The binder, a 90-residue helical minibinder, covers a mixed surface on a bacterial response regulator. The surface runs from the target's N-terminal segment, across the edge of a β-sheet, to a C-terminal helix where acidic side chains lie among hydrophobic ones. All structures and outcomes described here are computed, and none has been confirmed by experiment.

Target sequence: MNERFIMYQVMIVDDEEYILKALKRTINTYTDWDVETYQSPHEALRRARTTVFDAVITDYMMPEMNGLELLQELRELQPDTIRIVLTGVIDIETVMSAINKAGAFRFIPKPWDDEQLLDNIREGLKFRDILLENRMLAETVREQQEALRSMGYEG

Starting binder: MSELYEKLKQKGEKRYYEVLKKYGDVTDEEILRLFNADAKISSWFKVAVRIFARRYEKAKGDKEKQKELIEALNKTLKFLLRMIEKLEKQ

A model of the two together, with the target as the first chain:
Amino acid sequence: MNERFIMYQVMIVDDEEYILKALKRTINTYTDWDVETYQSPHEALRRARTTVFDAVITDYMMPEMNGLELLQELRELQPDTIRIVLTGVIDIETVMSAINKAGAFRFIPKPWDDEQLLDNIREGLKFRDILLENRMLAETVREQQEALRSMGYEG
Amino acid sequence: MSELYEKLKQKGEKRYYEVLKKYGDVTDEEILRLFNADAKISSWFKVAVRIFARRYEKAKGDKEKQKELIEALNKTLKFLLRMIEKLEKQ
Repeated sequence: MNERFIMYQVMIVDDEEYILKALKRTINTYTDWDVETYQSPHEALRRARTTVFDAVITDYMMPEMNGLELLQELRELQPDTIRIVLTGVIDIETVMSAINKAGAFRFIPKPWDDEQLLDNIREGLKFRDILLENRMLAETVREQQEALRSMGYEG
Repeated sequence: MSELYEKLKQKGEKRYYEVLKKYGDVTDEEILRLFNADAKISSWFKVAVRIFARRYEKAKGDKEKQKELIEALNKTLKFLLRMIEKLEKQ
């Protein structure tokens, strides 16, 4: 059902405006996600300083700052954001660099299949939710244990 | 609408606010603190609300389960607000 509560925020970065428009249209048609698009990696980074994104999809080949460099910067700002590369060039060195240096979750080839694109993003978002819930529960237990020690035992 | 609601630009942020106002035992000031928290706590708050909303909808027709879910949400919100307070006192 498409009447779901709107919960996810997604950033898309690509220097080609028509790619941004196509991706935004696809995501808006099939999801209730908040999508922000950026032609400039620098503007995307500025926005990420003030807003948490659940996922970022970026082109690899962009002038001035490529997608790998962008994702490395984003990893420092928002380590838990799912990072996806959308690329027309798929070679082993590019894939390994994105995984090792930027922690990319997935690669999606250009041109893409809309259903496959959406499924990859959904998988990343679900994985992120599970990881964050687990970390929050662990921290809750740690905080409760600390509180109990500080109060001592009293029946 | 409250002043905080009018400040929220993203439709997703407005939806989080609506869930918190309806089911959360939190003031507008506390909601603002959750939104303005560091990225970790803000992400945890949003995940907690997202999980609650899904489970609450799935429990439609089961009032006992829905009450349990509201209680669990509020325990989590209380924990997150305490964490924010600790960080502000450093």

The binder's N-terminal residues meet the target's sheet, its central helix crosses the site, and its last helix rests on the target's C-terminal helix. Each candidate is compared with the parent, the best design up to that point. Residues belong to the binder unless assigned to the target.

Carrying Glu13Leu, Arg50Tyr and Arg54Glu, the complex is predicted to be far less stable than the parent. No reliable pose emerges, so only the original contacts can be read. Glu13 hardly reaches the target, whereas the two arginines of the central helix both pair with target Asp129, and Arg50 also with target Asp54. Removing both positive charges and adding a negative one beside these acids is the likely cause.

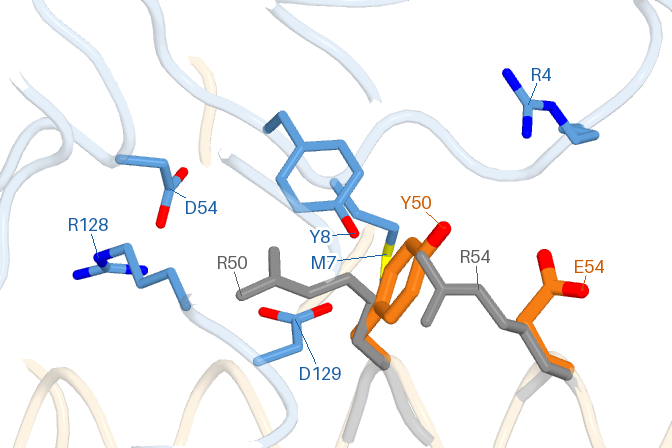
Arg50Tyr and Arg54Glu are laid onto the parent's pose near target Met7, Tyr8, Asp54 and Asp129, with old side chains gray, new ones orange and target residues blue. The close-ups each come from a single predicted structure, whose polar contacts are dashed; the text counts only contacts that most of the models share.

It is through Gly12Thr, Ser42Tyr and Trp44Tyr that the next candidate differs, and its predicted affinity rises sharply. Thr12 keeps glycine's backbone hydrogen bond to target Asp34, adds a side-chain bond to it, and packs against target Met7, Tyr8 and Gln9. Tyr42 reaches further than serine, lying on target Val52 and hydrogen-bonding to target Gln9. Tyr44 covers the same helical patch as tryptophan, around target Leu132 and Met136, while its hydroxyl bonds to target Glu139. Each side chain combines packing with a polar contact, though their shares of the gain cannot be separated. This candidate becomes the parent.

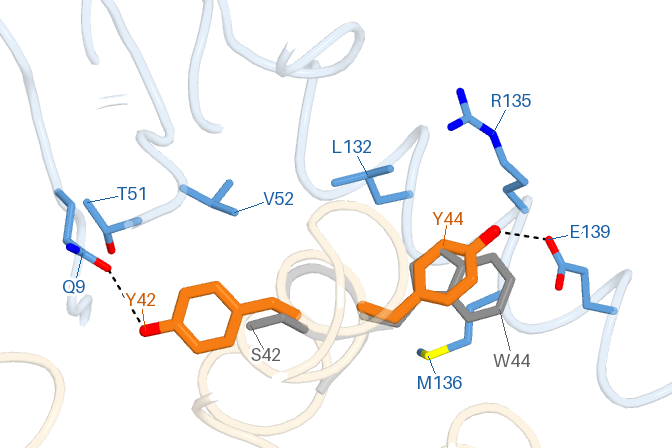
Trp44Tyr and Ser42Tyr are shown with target Gln9, Val52, Leu132, Met136 and Glu139.

Binding is evaluated for Tyr16Met with Arg50Tyr, a pair predicted to hurt it. Met16 gives up tyrosine's contacts with target Met7. Tyr50 still packs on target Ile6 and Tyr8, but a hydrogen bond to target Asp54 replaces the salt bridges to both aspartates. A neutral ring probably serves this acidic spot poorly, and the parent is retained.

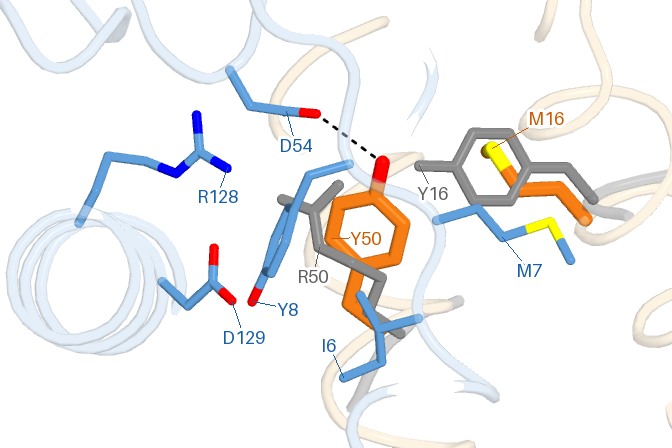
Arg50Tyr and Tyr16Met are shown with target Ile6, Met7, Tyr8, Asp54 and Asp129.

When Gln10Glu, Asp25Pro, Lys40Glu and Val47Ala are introduced, the modelled complex is weaker, and they are discarded. Glu10 gains a salt bridge to target Arg47 but sits near target Asp34 and Glu36, while Glu40 turns a salt bridge with target Glu139 into a meeting of like charges. Ala47 no longer reaches target Glu133, and position 25 lies off the interface. Charge repulsion plausibly contributes.

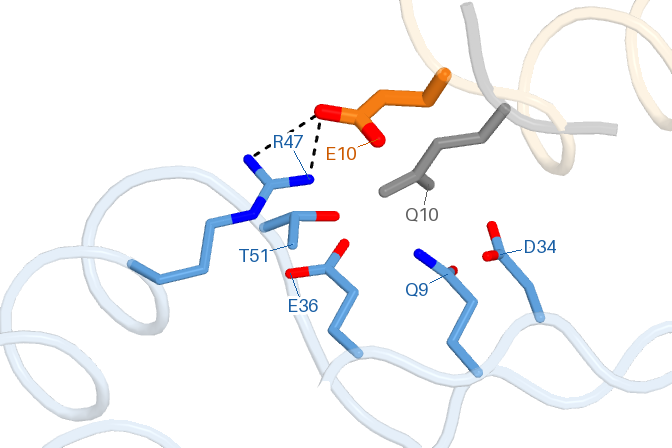
Gln10Glu is shown among target Gln9, Asp34, Glu36 and Arg47.

Predicted binding after Ser43Asn and Ala53Leu is better than that of the parent. Asn43 loses serine's hydrogen bond to target Arg128 and only grazes the surface. Leu53, however, packs on target Phe5 and Ile6, where alanine scarcely reached the phenylalanine. Nearby, Arg54 gains salt bridges to target Glu3 and Asp129. Better filling of the hydrophobic patch seems the likelier source of the gain, and both mutations are carried forward.

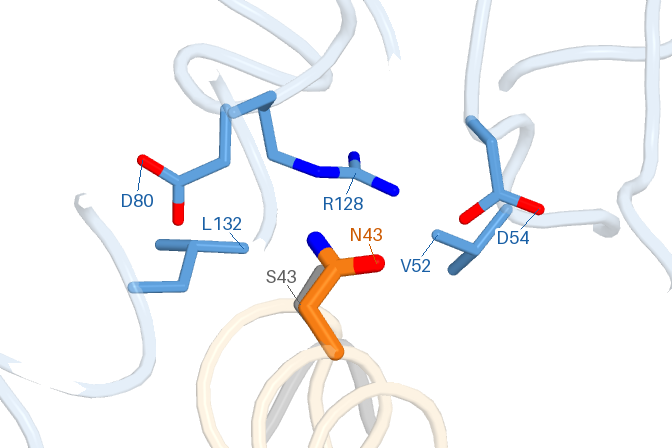
Ser43Asn is shown with target Val52, Asp54, Asp80, Arg128 and Leu132.

Carrying Gln10Arg, Thr12Ser, Lys40Trp and Leu53Ala, the modelled complex appears much less stable than the parent, which stays. Arg10 pairs with target Glu36 but approaches target Arg47, and Ser12 preserves threonine's main contacts. The clearer losses lie elsewhere: Trp40 cannot form the salt bridge to target Glu139, Tyr44 also loses hold of that residue, and Ala53 falls short of target Ile6.

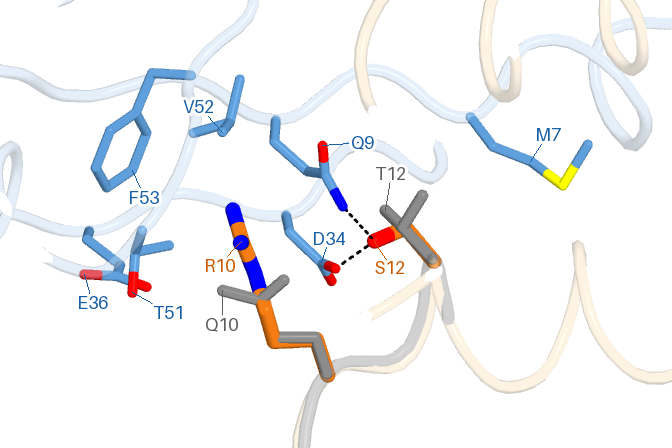
Thr12Ser and Gln10Arg are shown with target Met7, Gln9, Asp34 and Glu36.

It is through Leu53Met and Glu57Gln that the binder is next modified, and its predicted affinity holds roughly steady. Both positions still pack on target Phe5, although Met53 misses target Ile6. That contact therefore seems dispensable here, as does the charge at position 57. The parent is unchanged.

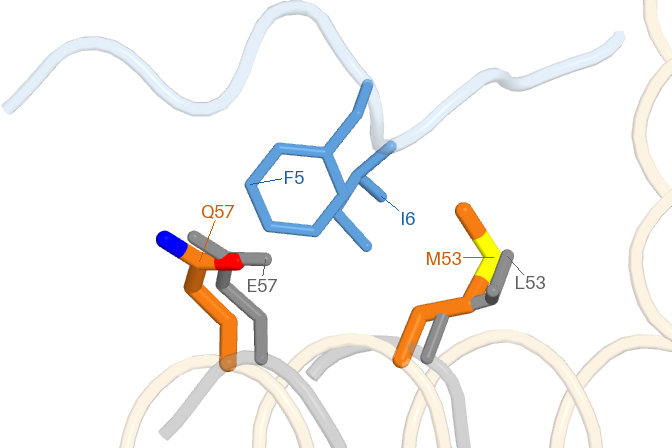
Leu53Met and Glu57Gln are shown beside target Phe5 and Ile6.

Binding is evaluated for Tyr44Met, Val47Tyr and Phe79Thr, which together are predicted to hurt it severely. Met44 still packs on the target's helix but has no hydroxyl for target Glu139. In the binder's last helix, Phe79 spans target Met136, Glu139, Thr140 and Glu143, whereas the small threonine touches only Glu143. Tyr47 adds a hydrogen bond to target Glu133, apparently too little to offset the lost aromatic cover, and the candidate is dropped.

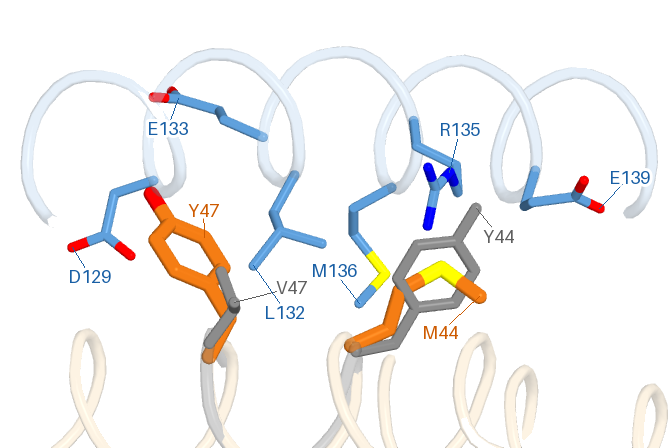
Tyr44Met and Val47Tyr are shown with target Leu132, Glu133, Met136 and Glu139.

When Lys46Tyr and Arg82Lys are introduced, the predicted complex is weaker. Lys46 bonds to target Gln9 and pairs with target Asp54, while tyrosine merely brushes the glutamine. Lys82 keeps its charge but, being shorter than arginine, may not reach target Glu143, and that salt bridge disappears too. Neither mutation is kept.

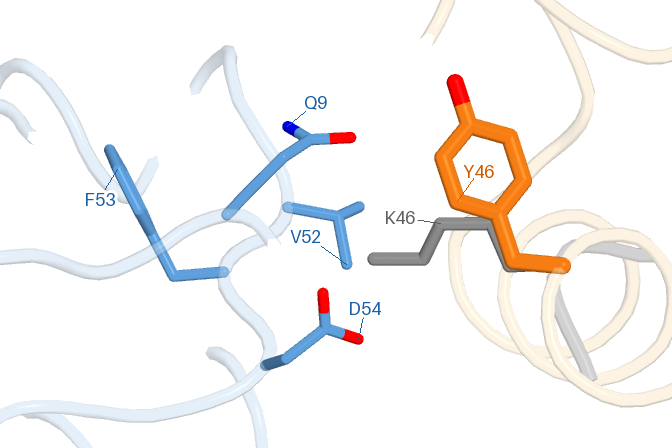
Lys46Tyr is shown with target Gln9, Val52 and Asp54.

Binding after Tyr16Phe, Lys22Glu, Leu34Phe and Leu87Ala is computed to be better than that of the parent, and this candidate takes its place. Phe16 loses the hydrogen bond to the backbone of target Met7, while Arg50 gains one to that residue. The other mutated positions make no lasting contact with the target. The contacts do not explain the gain, which may arise within the binder's own fold.

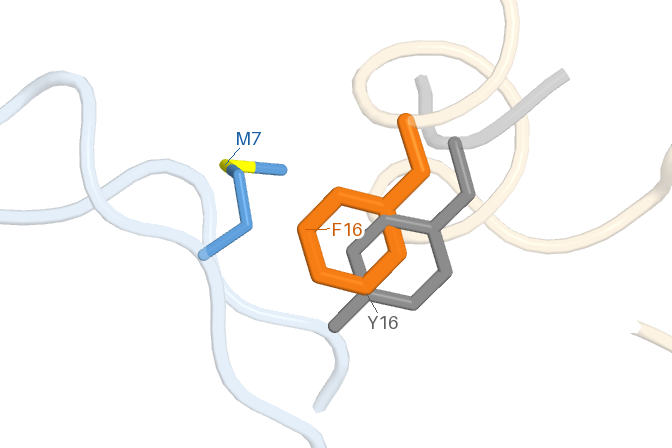
Tyr16Phe is shown beside target Met7.

Carrying Tyr44Ile, Arg50Leu, Arg54Lys and Thr76Val, the complex is predicted to be far less stable, and the parent stands. No trustworthy pose is obtained. Isoleucine lacks the hydroxyl that bonds to target Glu139, and leucine cannot pair with target Asp54 or Asp129. Lys54 conserves charge, and Val76 conserves shape at a position facing target Met136, so these look milder, but no mutation is isolated.

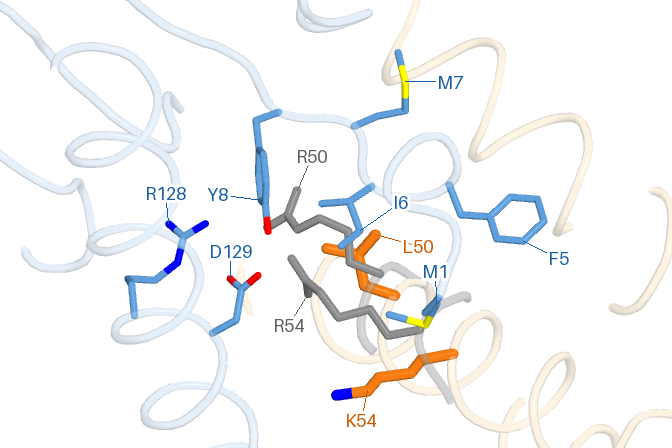
Arg50Leu and Arg54Lys are laid onto the parent's pose near target Ile6, Met7, Tyr8 and Asp129.

It is through Tyr44Gln and Leu80Ala that another candidate is made, and its predicted affinity falls steeply. Gln44 keeps the hydrogen bond to target Glu139 but packs only on target Met136, abandoning target Leu132 and Arg135. Leu80 makes little contact to begin with, though it may support the fold. A hydrogen bond alone appears to be no substitute for the ring, and the mutations are discarded.

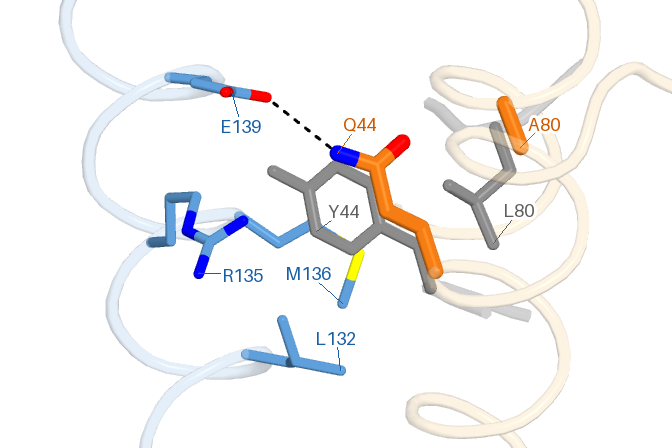
Tyr44Gln and Leu80Ala are shown with target Leu132, Arg135, Met136 and Glu139.

Binding is evaluated for Lys11Arg, Leu53Phe and Arg54Tyr, a combination predicted to hurt it. Arg11 retains lysine's hydrogen bonds and adds a salt bridge to target Asp34, while Phe53 keeps target Phe5 but loses target Ile6. Tyr54 makes no stable contact, forfeiting arginine's salt bridges to target Glu3 and Asp129 and its bond to target Tyr8. That loss probably dominates, and the parent remains.

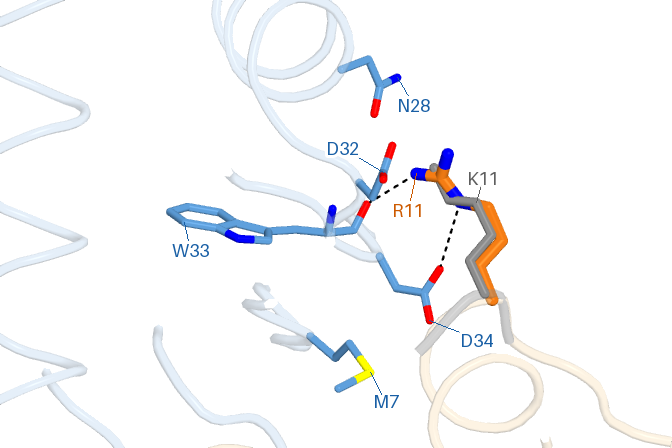
Lys11Arg is shown with target Asp32, Trp33 and Asp34.

When Lys11Tyr, Lys40His and Thr76Val are introduced, the predicted complex is far weaker and has no dependable pose. In the parent, Lys11 bonds to the backbone of target Trp33, and Lys40 pairs with target Glu139, which a mostly neutral histidine would do poorly. Thr76Val has now appeared in both of the recent candidates that lack a pose, so it cannot be assumed harmless. None of these is adopted.

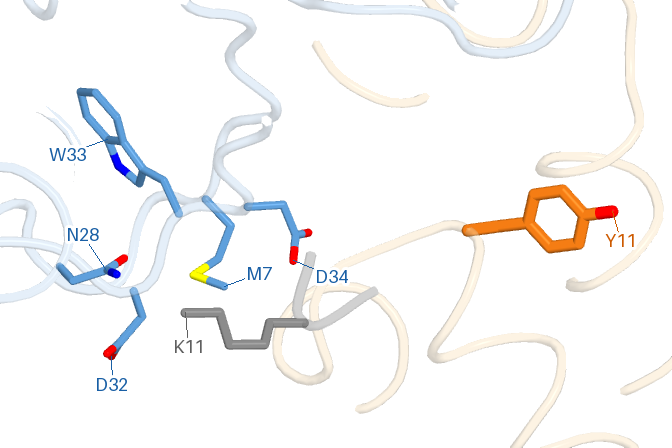
Lys11Tyr is laid onto the parent's pose near target Asp32, Trp33 and Asp34.

Predicted binding after Lys40Glu and Lys46Arg is worse than that of the parent, which is kept. Glu40 again faces target Glu139 with a like charge. Arg46 retains the salt bridge to target Asp54, but loses the bond to target Gln9 and comes close to target Arg128. Either repulsion could contribute.

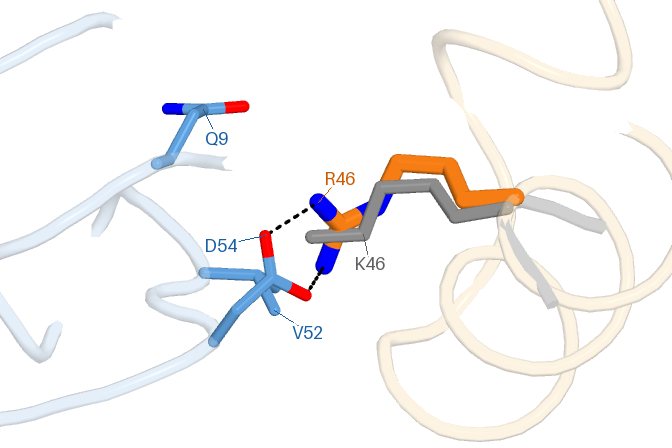
Lys46Arg is shown with target Gln9, Val52 and Asp54.

The best design overall carries Gly12Thr, Tyr16Phe, Lys22Glu, Leu34Phe, Ser42Tyr, Ser43Asn, Trp44Tyr, Ala53Leu and Leu87Ala. It is predicted to bind far better than the starting design, with a confidently modelled interface.

Final binder: MSELYEKLKQKTEKRFYEVLKEYGDVTDEEILRFFNADAKIYNYFKVAVRIFLRRYEKAKGDKEKQKELIEALNKTLKFLLRMIEKAEKQ

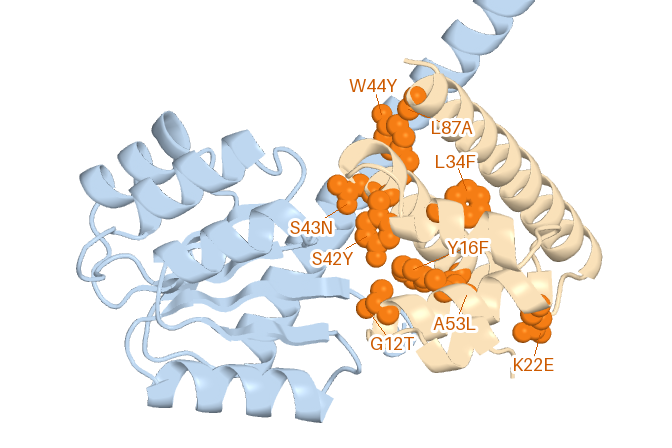
The final complex is shown with the target pale blue, the binder pale orange and the side chains that differ from the start as orange spheres.

Although the mutations were always tested in groups, the predictions consistently favor positive side chains facing this target's acids: Arg50 and Arg54 around target Asp129, Lys46 at target Asp54, Lys40 at target Glu139 and Arg82 at target Glu143. They also favor aromatic cover of the helix around target Met136, from Tyr44 and Phe79, and a medium-sized hydrophobic residue at position 53 against target Phe5. Along the sheet, they favor side chains that both pack and hydrogen-bond, as Thr12 and Tyr42 do. They weigh against acids at positions 10, 40 and 54, neutral replacements for the paired arginines and lysines, and the loss of the aromatic ring at position 44.